Mutations in a nanobody designed against RsiV

The target was the anti-sigma-V factor RsiV from Bacillales.

Target sequence: MKVSFPLPVQTIRFQAEGVRVYAPAVSGLTDSNVQNKINQTIEMQTKTLMNEQGYPKQASNLEMTGSYEIKTNQRAVLSLCLRNYAYIQGHAHGLTIIRSLTANTATGRFYLLHELFKPGSEYVTKISELIRIQIKERELPLLEPFAGIWPDQEFYISDKALVIYFQAYEITPYYVGLPMFPIPVYTLHNLIEEKSPLGAMLAE

Starting nanobody, numbered sequentially rather than by antibody convention: DVQLVESGGGLVQPGGSLRLSCAASESIYIRYMMAWYRQGPGEQRELVAVIYGGDITDYADSVKGRFTISRDNAKNMVYLLMSNLRPEDTAVYYCNRLFRGPWGQGTQVTVSS

Here is the predicted structure of the unmutated complex.
């Protein structure tokens, strides 16, 4: 039986007083073990993020709102962002954290940034230079000089772009939000691991 | 692969002070956003302090005024200065980027009367 893309996505709700978090779950895969692995990983990451932002230990002082966005759901690649806002009473403001997940839906494997590239490739240097160009052209205010990305910098895949992003306050002032740097996959062609989810985006 | 090494823990009396240290195998890892977490006996790991870009900091309510997170980019180190320690501060302390693995072994802090 042939899998049809985009995969159907259901919304799962995690709710308690002051807490409303939505997360995705996929269906329509023929291998139920792969589908369960993907959905269990997404659930685990959602709960981990909630825990790290104060739920349930600080629940009496906490307001939390979580949402998600599907960035890619094609070519056996699922890439998504979990967006979680938390405000703990007494803090100057809330904090939004984005955690992104990218998987090959044929295998259920999730990928870190370094796993998208050929072993030994200079992808850190290349991506960092492309981001420096964008910082300059966009005149982004920086909290300090841009030092480059680390090998497993946060990312998602949006169609034919690798999107590198940073959290609020990571490289820019709070009012900038979470800066994102789209990089067309073709500019990284020679560095990309062909069998990775990013390699899947190179096709016609 | 990034490795994180926490140190500086130990046994201390209530009211005492300790300075925890965190070294990362790659210097870029500590440059931006780093945090200290702790995990008490039978408890979930909890966020204690955060240092953001530009050395902006934030703290859990339970440690405000007693703990200070800081960073030395030249030495590739993140620190947690803990003052006026209490028995409830007893935990294994970990550093990491905010909400990202990998985790180090941690460093044990024990505050006993």
């Amino acid at each position: 039986m042939k899998v049809s893309f985009p995969l159907p996505v259901q919304t799962i709700r995690f709710q308690a007083e002051g807490v409303r978090v939505y997360a995705p779950a996929v269906s329509g895969l023929t291998d139920s073990n792969v589908q369960n692995k993907i959905n269990q990983t997404i659930e685990m990451q959602t709960k981990t993020l909630m825990n790290e932002q104060g739920y349930p230990k600080q629940a009496s002082n906490l307001e939390m709102t979580g949402s998600y966005e599907i960035k890619t759901n094609q070519r056996a690649v699922l890439s998504l962002c979990l967006r979680n806002y938390a405000y703990i009473q007494g803090h100057a403001h809330g904090l939004t954290i984005i955690r992104s997940l990218t998987a090959n839906t044929a295998t259920g494997r999730f990928y870190l940034l370094h796993e998208l590239f050929k072993p030994g490739s200079e992808y850190v240097t290349k991506i960092s230079e492309l981001i420096r160009i964008q910082i300059k052209e966009r005149e982004l205010p920086l909290l300090e000089p841009f030092a480059g990305i680390w090998p497993d910098q946060e990312f998602y895949i949006s169609d034919k772009a690798l999107v590198i992003y940073f959290q609020a306050y990571e490289i820019t002032p709070y009012y900038v939000g979470l800066p994102m740097f789209p990089i067309p996959v073709y500019t990284l062609h020679n560095l990309i691991e062909e069998k990775s989810p990013l390699g899947a985006m190179l096709a016609e | 692969d990034v490795q994180l090494v926490e140190s500086g823990g130990g046994l201390v009396q209530p009211g005492g002070s300790l300075r925890l240290s965190c070294a990362a195998s790659e210097s870029i890892y500590i440059r931006y956003m780093m945090a200290w977490y702790r995990q008490g006996p039978g408890e979930q790991r909890e966020l204690v302090a955060v240092i953001y870009g530009g050395d902006i900091t934030d703290y859990a309510d339970s440690v405000k005024g007693r703990f200070t997170i800081s960073r030395d980019n030249a030495k590739n180190m993140v620190y947690l200065l803990m003052s006026n320690l209490r028995p409830e501060d007893t935990a294994v302390y970990y550093c990491n980027r905010l909400f990202r693995g990998p985790w180090g072994q941690g460093t044990q802090v024990t505050v006993s009367s």

All structures and outcomes below were computed, not measured, and only experiments could confirm them.

The first mutant carried arginine in place of Tyr59 in CDR2 and ranked about level with the starting design, which remained the template. The tyrosine had made a backbone hydrogen bond to target His91, whereas arginine found no lasting partner. Binder Glu46 gained a salt bridge to target Lys57, so the lost bond may have been either minor or offset.

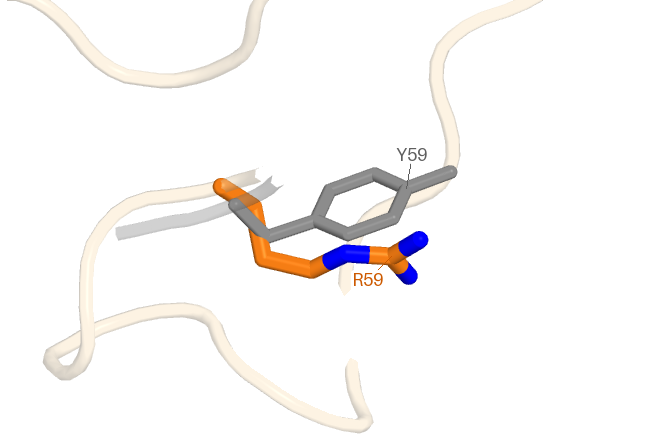
Arginine in place of binder Tyr59, with the old side chain gray and the new one orange; target residues, blue in the close-ups, were too distant to be drawn here. Each close-up shows one of several predicted models, with close polar atoms joined by dashes; the text follows the consensus of the predictions, so the two can differ.

Aspartate in place of Tyr32 in CDR1 underperformed severely in silico. The tyrosine had hydrogen-bonded to the backbone of target Ala147 and Gly148 while resting against Ala147, Glu170 and Ile171. The mutant could not be placed reliably on the target. A short carboxylate probably could not span the same site and may have been repelled by target Glu170.

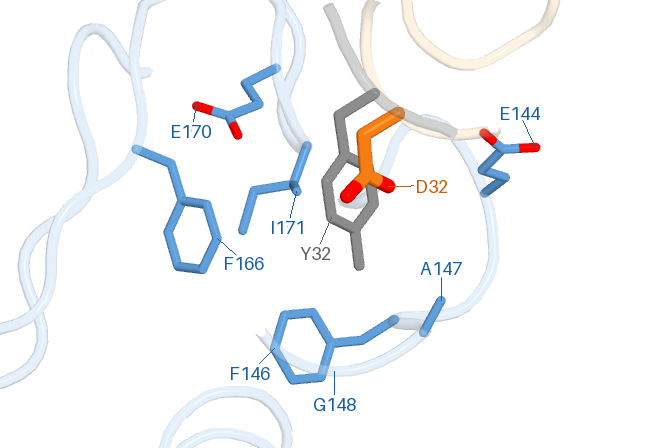
Aspartate in place of binder Tyr32, with target residues including Ala147, Gly148, Glu170 and Ile171.

Lysine in place of Tyr32 was also far inferior by the score, and again no dependable binding mode emerged. Since both charges fared badly, the likelier common cause was loss of the tyrosine's ring packing and hydrogen bonding.

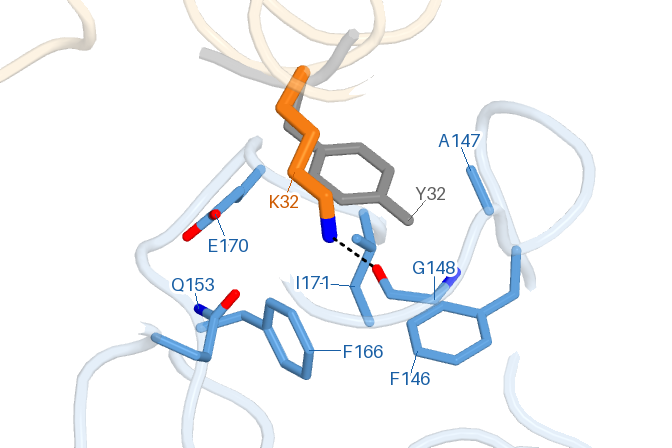
Lysine in place of binder Tyr32, with target residues including Ala147, Gly148, Glu170 and Ile171.

The next mutant combined alanine in place of Tyr29 in CDR1, valine in place of Tyr52 in CDR2 and tyrosine in place of Phe99 in CDR3. Its rank was essentially unchanged, and it was set aside. Ala29 and Val52 only grazed target Trp150 and Tyr169, respectively, where the rings had packed, and binder Gly53 and Ile56 lost their contacts with Tyr169. Binder Tyr99 kept the packing against target Ile97 and the backbone hydrogen bond to target Arg99, but left target Glu52 and Gln53. New packing, by binder Ile28 on target Ile149 and binder Met33 on target Tyr169, may have compensated.

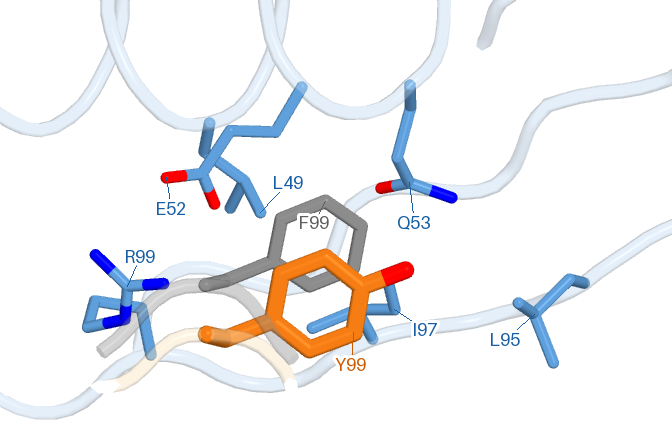
Tyrosine in place of binder Phe99, with target residues including Glu52, Gln53, Ile97 and Arg99.

Proline in place of Tyr29 performed on a par with the template and was not kept. Where the ring had lain against target Trp150, proline merely brushed Trp150 and Ala147. Binder Val2 and Ile28 gained contact with target Pro151, while framework contacts with target Lys57 lapsed. The ring at position 29 appeared dispensable.

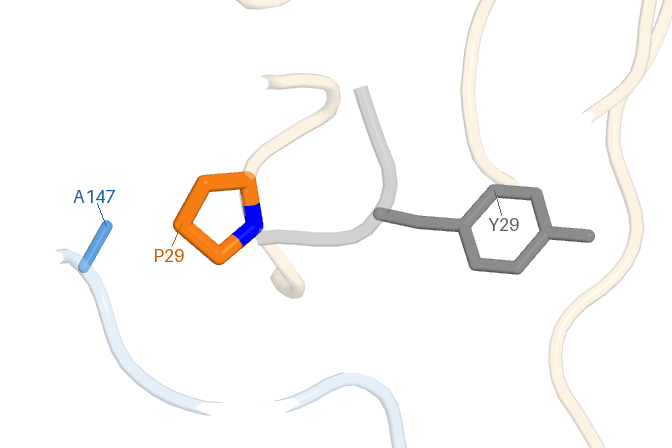
Proline in place of binder Tyr29 near target Ala147, with the old binder laid onto the new pose.

With leucine in place of Ile28 in CDR1 and asparagine in place of Phe99, the nanobody ranked better and became the template. Leu28 lay against target Ala147 and Gly148, where isoleucine had met Ala147 and Trp150. Asn99 gave up the aromatic packing, kept the backbone bond to target Arg99 and added a hydrogen bond to target Gln167. Binder Tyr32 and Gly54 also engaged target Glu144. An amide plausibly suited the polar groups around position 99, but the gain could not be assigned to either mutation.

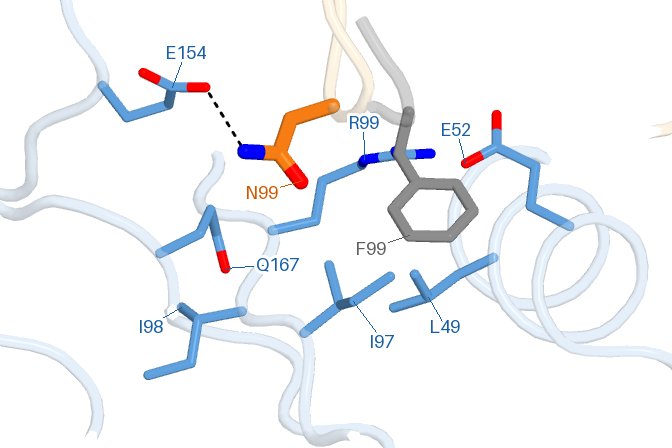
Asparagine in place of binder Phe99, with target residues including Glu52, Ile97, Arg99 and Gln167.

Phenylalanine in place of Tyr29, leucine in place of Tyr52 and phenylalanine in place of Gly54 together ranked far worse. The original tyrosines had packed against target Trp150 and Tyr169, and the glycine backbone had bonded to target Glu144; the mutant had no reliable placement. Because positions 29 and 52 had tolerated other changes, bulk at 54 in CDR2 was the leading suspect, though unproven.

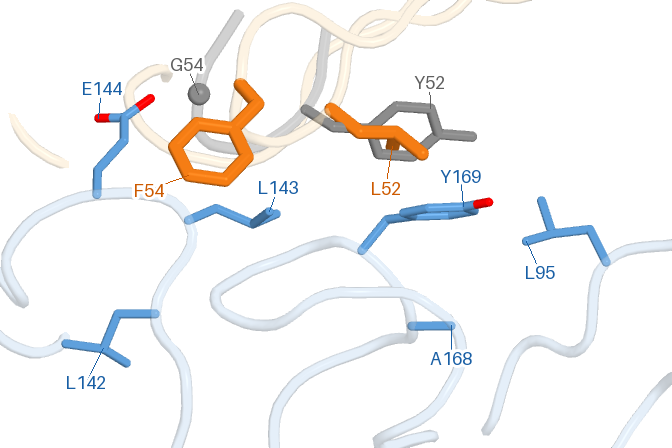
Phenylalanine in place of binder Gly54 and leucine in place of Tyr52, with target residues including Leu143, Glu144 and Tyr169.

A mutant with valine in place of Tyr29 and leucine in place of Gly53 in CDR2 underperformed by a wide margin. Its position on the target was uncertain. In the template, Tyr29 had touched target Trp150, and Gly53 had formed a backbone-to-backbone hydrogen bond with target Tyr169. So close an approach of the main chains probably left little room for leucine.

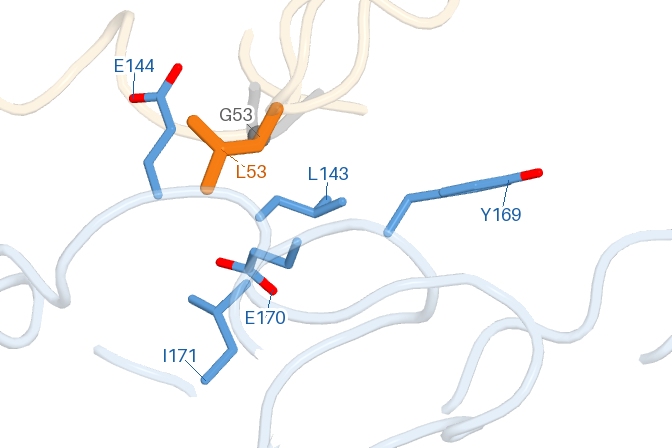
Leucine in place of binder Gly53, with target Leu143, Glu144, Tyr169, Glu170 and Ile171.

Isoleucine in place of Arg97 in CDR3 proved far inferior by the score. Both residues packed against target Trp150, but only arginine could form the salt bridge to target Glu170. Binder Arg100 picked up salt bridges to target Glu154 and Glu170 without rescuing the mutant, which suggested that the charge was needed specifically at position 97.

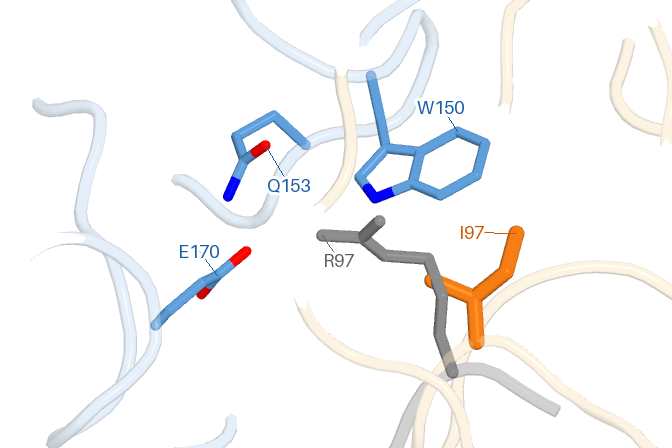
Isoleucine in place of binder Arg97, with target Trp150, Gln153 and Glu170.

Serine in place of Glu26 in CDR1, alanine in place of Ile56 in CDR2 and asparagine in place of Leu98 in CDR3 jointly outperformed the template in silico, and all were carried forward. Ser26 lost a glancing contact with target Pro151, and Ala56 lost the packing against target Leu143 and Tyr169. Asn98 made a backbone hydrogen bond to target Arg99, which leucine had only skimmed. Elsewhere, binder Leu28 reached target Trp150, and framework Tyr37 hydrogen-bonded to target Glu52. These gains apparently outweighed the losses, although the comparison did not separate the mutations.

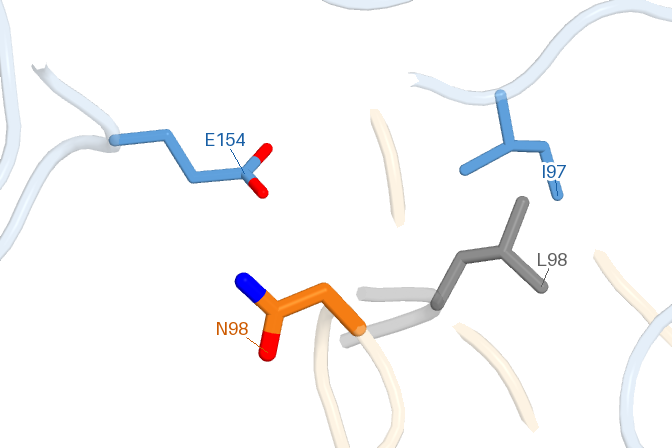
Asparagine in place of binder Leu98, with target Ile97 and Glu154.

Pairing serine in place of Gly53 with lysine in place of Arg100 in CDR3 gave a much worse rank. Ser53 traded the backbone bond with target Tyr169 for hydrogen bonds to target Glu144 and the Glu170 backbone. Lys100 still lay against target Arg99 but lacked arginine's salt bridge to target Glu154 and hydrogen bond to the backbone of target Ser100. A single amine may have been unable to serve both partners as the broad guanidinium group had, though either mutation could have contributed.

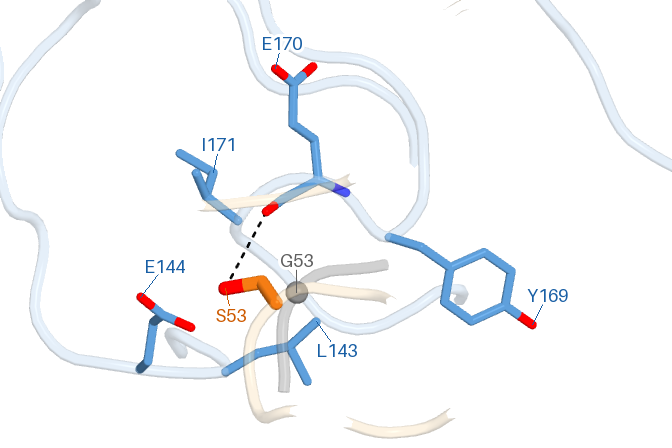
Serine in place of binder Gly53, with target Leu143, Glu144, Tyr169, Glu170 and Ile171.

Glutamate in place of Ser26, a return to the starting residue, underperformed heavily in silico. It recovered only faint contact with target Pro151. Despite some new contacts elsewhere, binder Leu28 parted from target Trp150 and binder Tyr37 from target Glu52. Serine thus mattered without steadily touching the target, perhaps through the way CDR1 settled; the contacts at position 26 did not themselves explain the effect.

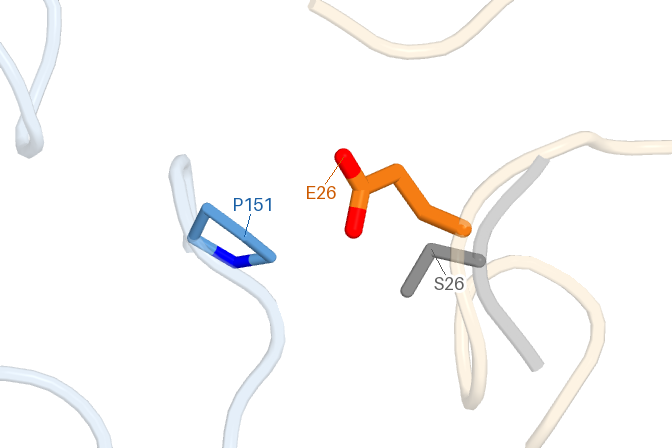
Glutamate in place of binder Ser26, with target Pro151.

The mutant bearing phenylalanine in place of Tyr52, serine in place of Gly53 and phenylalanine in place of Asn99 was greatly inferior by the score. It yielded no trustworthy complex. The template had held target Tyr169 through Tyr52 and Gly53, and its Asn99 by then hydrogen-bonded to target Glu52. Disturbing both patches at once may have been too costly.

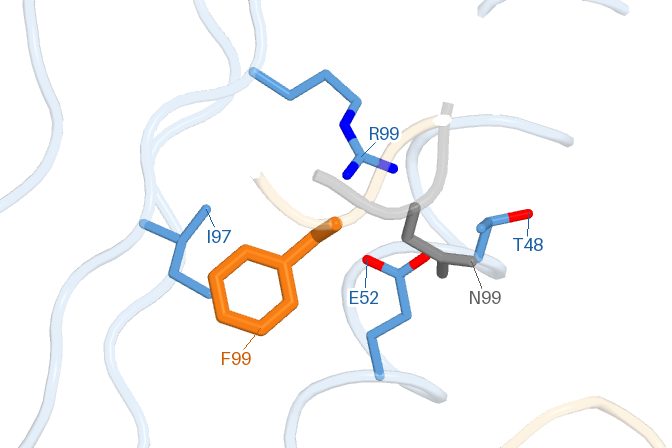
Phenylalanine in place of binder Asn99, with target Thr48, Glu52, Ile97 and Arg99.

Phenylalanine in place of both Tyr29 and Tyr32, with leucine in place of Gly54, ranked far worse. No convincing pose was found. Phenylalanine could in principle have preserved the ring packing, but it lacked the hydroxyl with which Tyr32 had bonded to the backbone of target Ala147 and Gly148. Leucine may also have disrupted the Gly54 backbone bond to target Glu144, and the two explanations could not be distinguished.

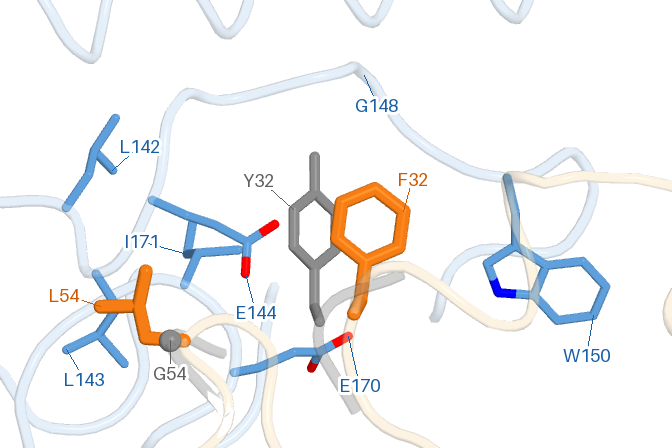
Phenylalanine in place of binder Tyr32 and leucine in place of Gly54, laid onto the earlier design's pose, with target residues including Glu144, Gly148 and Glu170.

Serine in place of Gly54 together with isoleucine in place of Arg97 underperformed sharply, leaving the binding mode unresolved. Gly54 had bonded to target Glu144, and Arg97 had paired with target Glu170. The isoleucine mutation had already been very costly alone, so little could be inferred about the serine.

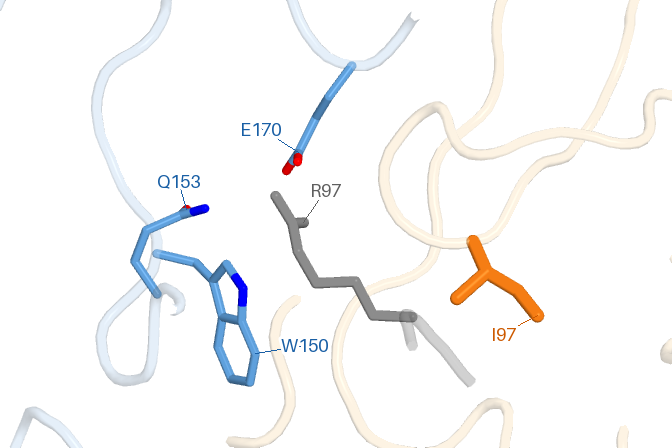
Isoleucine in place of binder Arg97, with target Trp150, Gln153 and Glu170.

On its own, serine in place of Gly53 ranked worse. It retained glycine's backbone bond to target Tyr169, packed against target Leu143, Glu144 and Glu170, and hydrogen-bonded to the last two. The added contacts did not account for the decline; crowding, or a loop conformation easier for glycine, might have. The drop was smaller than when Lys100 accompanied this mutation, implying that the lysine had carried its own cost.

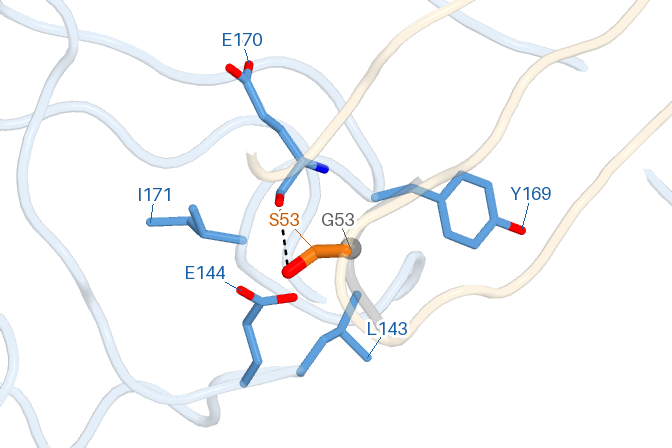
Serine in place of binder Gly53, with target Leu143, Glu144, Tyr169, Glu170 and Ile171.

Isoleucine in place of Ala56, another return to a starting residue, was superior by the score and gave the new template. Alanine had made no lasting contact, whereas isoleucine reached target Leu143 and Tyr169, presumably covering their hydrophobic surfaces. The earlier mutant that introduced alanine had therefore probably improved in spite of it.

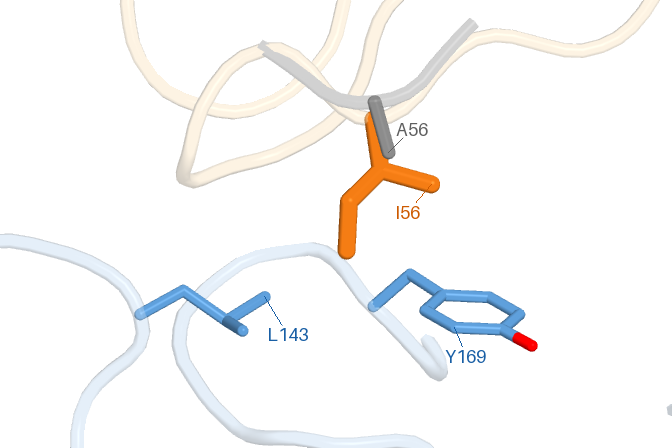
Isoleucine in place of binder Ala56, with target Leu143 and Tyr169.

Serine in place of Gly53 combined with leucine in place of Asn98 underperformed this template in silico. Serine again kept the bond to target Tyr169 and added contacts nearby. Leu98 lost asparagine's hydrogen bonds to target Arg99 and Glu154 and only brushed the surface, while binder Tyr37 lost its bond to target Glu52. Those losses may have contributed, but serine alone had already been unfavorable.

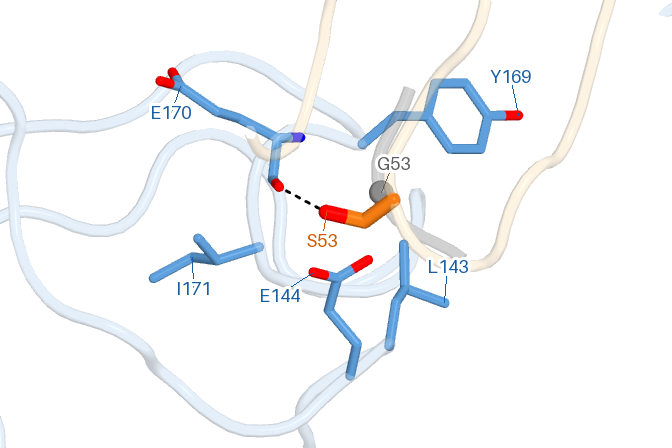
Serine in place of binder Gly53, with target Leu143, Glu144, Tyr169, Glu170 and Ile171.

The best design overall was the template with Ile56 restored. It differed from the start by serine in place of Glu26, leucine in place of Ile28, and asparagine in place of both Leu98 and Phe99. It ranked far better than the starting nanobody, and its interface was predicted with confidence.

Final sequence: DVQLVESGGGLVQPGGSLRLSCAASSSLYIRYMMAWYRQGPGEQRELVAVIYGGDITDYADSVKGRFTISRDNAKNMVYLLMSNLRPEDTAVYYCNRNNRGPWGQGTQVTVSS

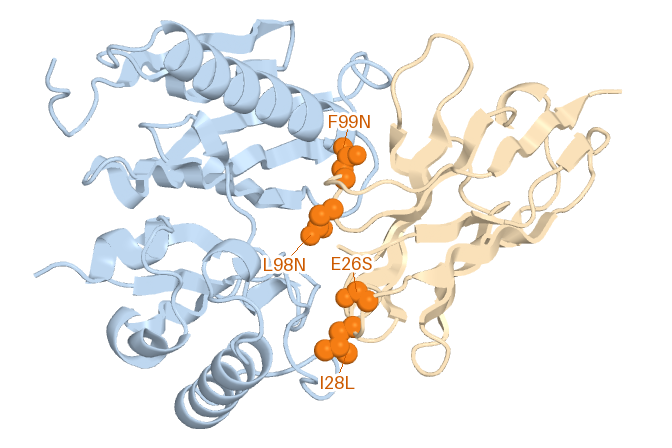
The whole final complex, with the target pale blue, the binder pale orange and the side chains that differed from the start as orange spheres.

The predictions favored a binder anchored around target Glu170, with tyrosine at 32 to pack there and hydrogen-bond to the backbone of target Ala147 and Gly148, and arginine at 97 to form the salt bridge. In CDR2 they favored glycine at 53, against the backbone of target Tyr169, and a hydrophobic side chain such as isoleucine at 56, long enough to reach target Leu143 and Tyr169. Glycine also looked safest at 54, although it was changed only alongside other residues.

In CDR3 the preference was for polar groups: arginine at 100 for target Glu154 and Ser100 and, on the evidence of combined mutations only, asparagines at 98 and 99 for target Arg99, Glu154 and Glu52. In CDR1, serine was strongly preferred to glutamate at 26, leucine at 28 accompanied an improvement, and position 29 tolerated the loss of its ring. The predictions argued against a charged residue at 32, removal of the charge at 97, and enlargement of the CDR2 glycines, even where, as with serine at 53, the new side chain added contacts.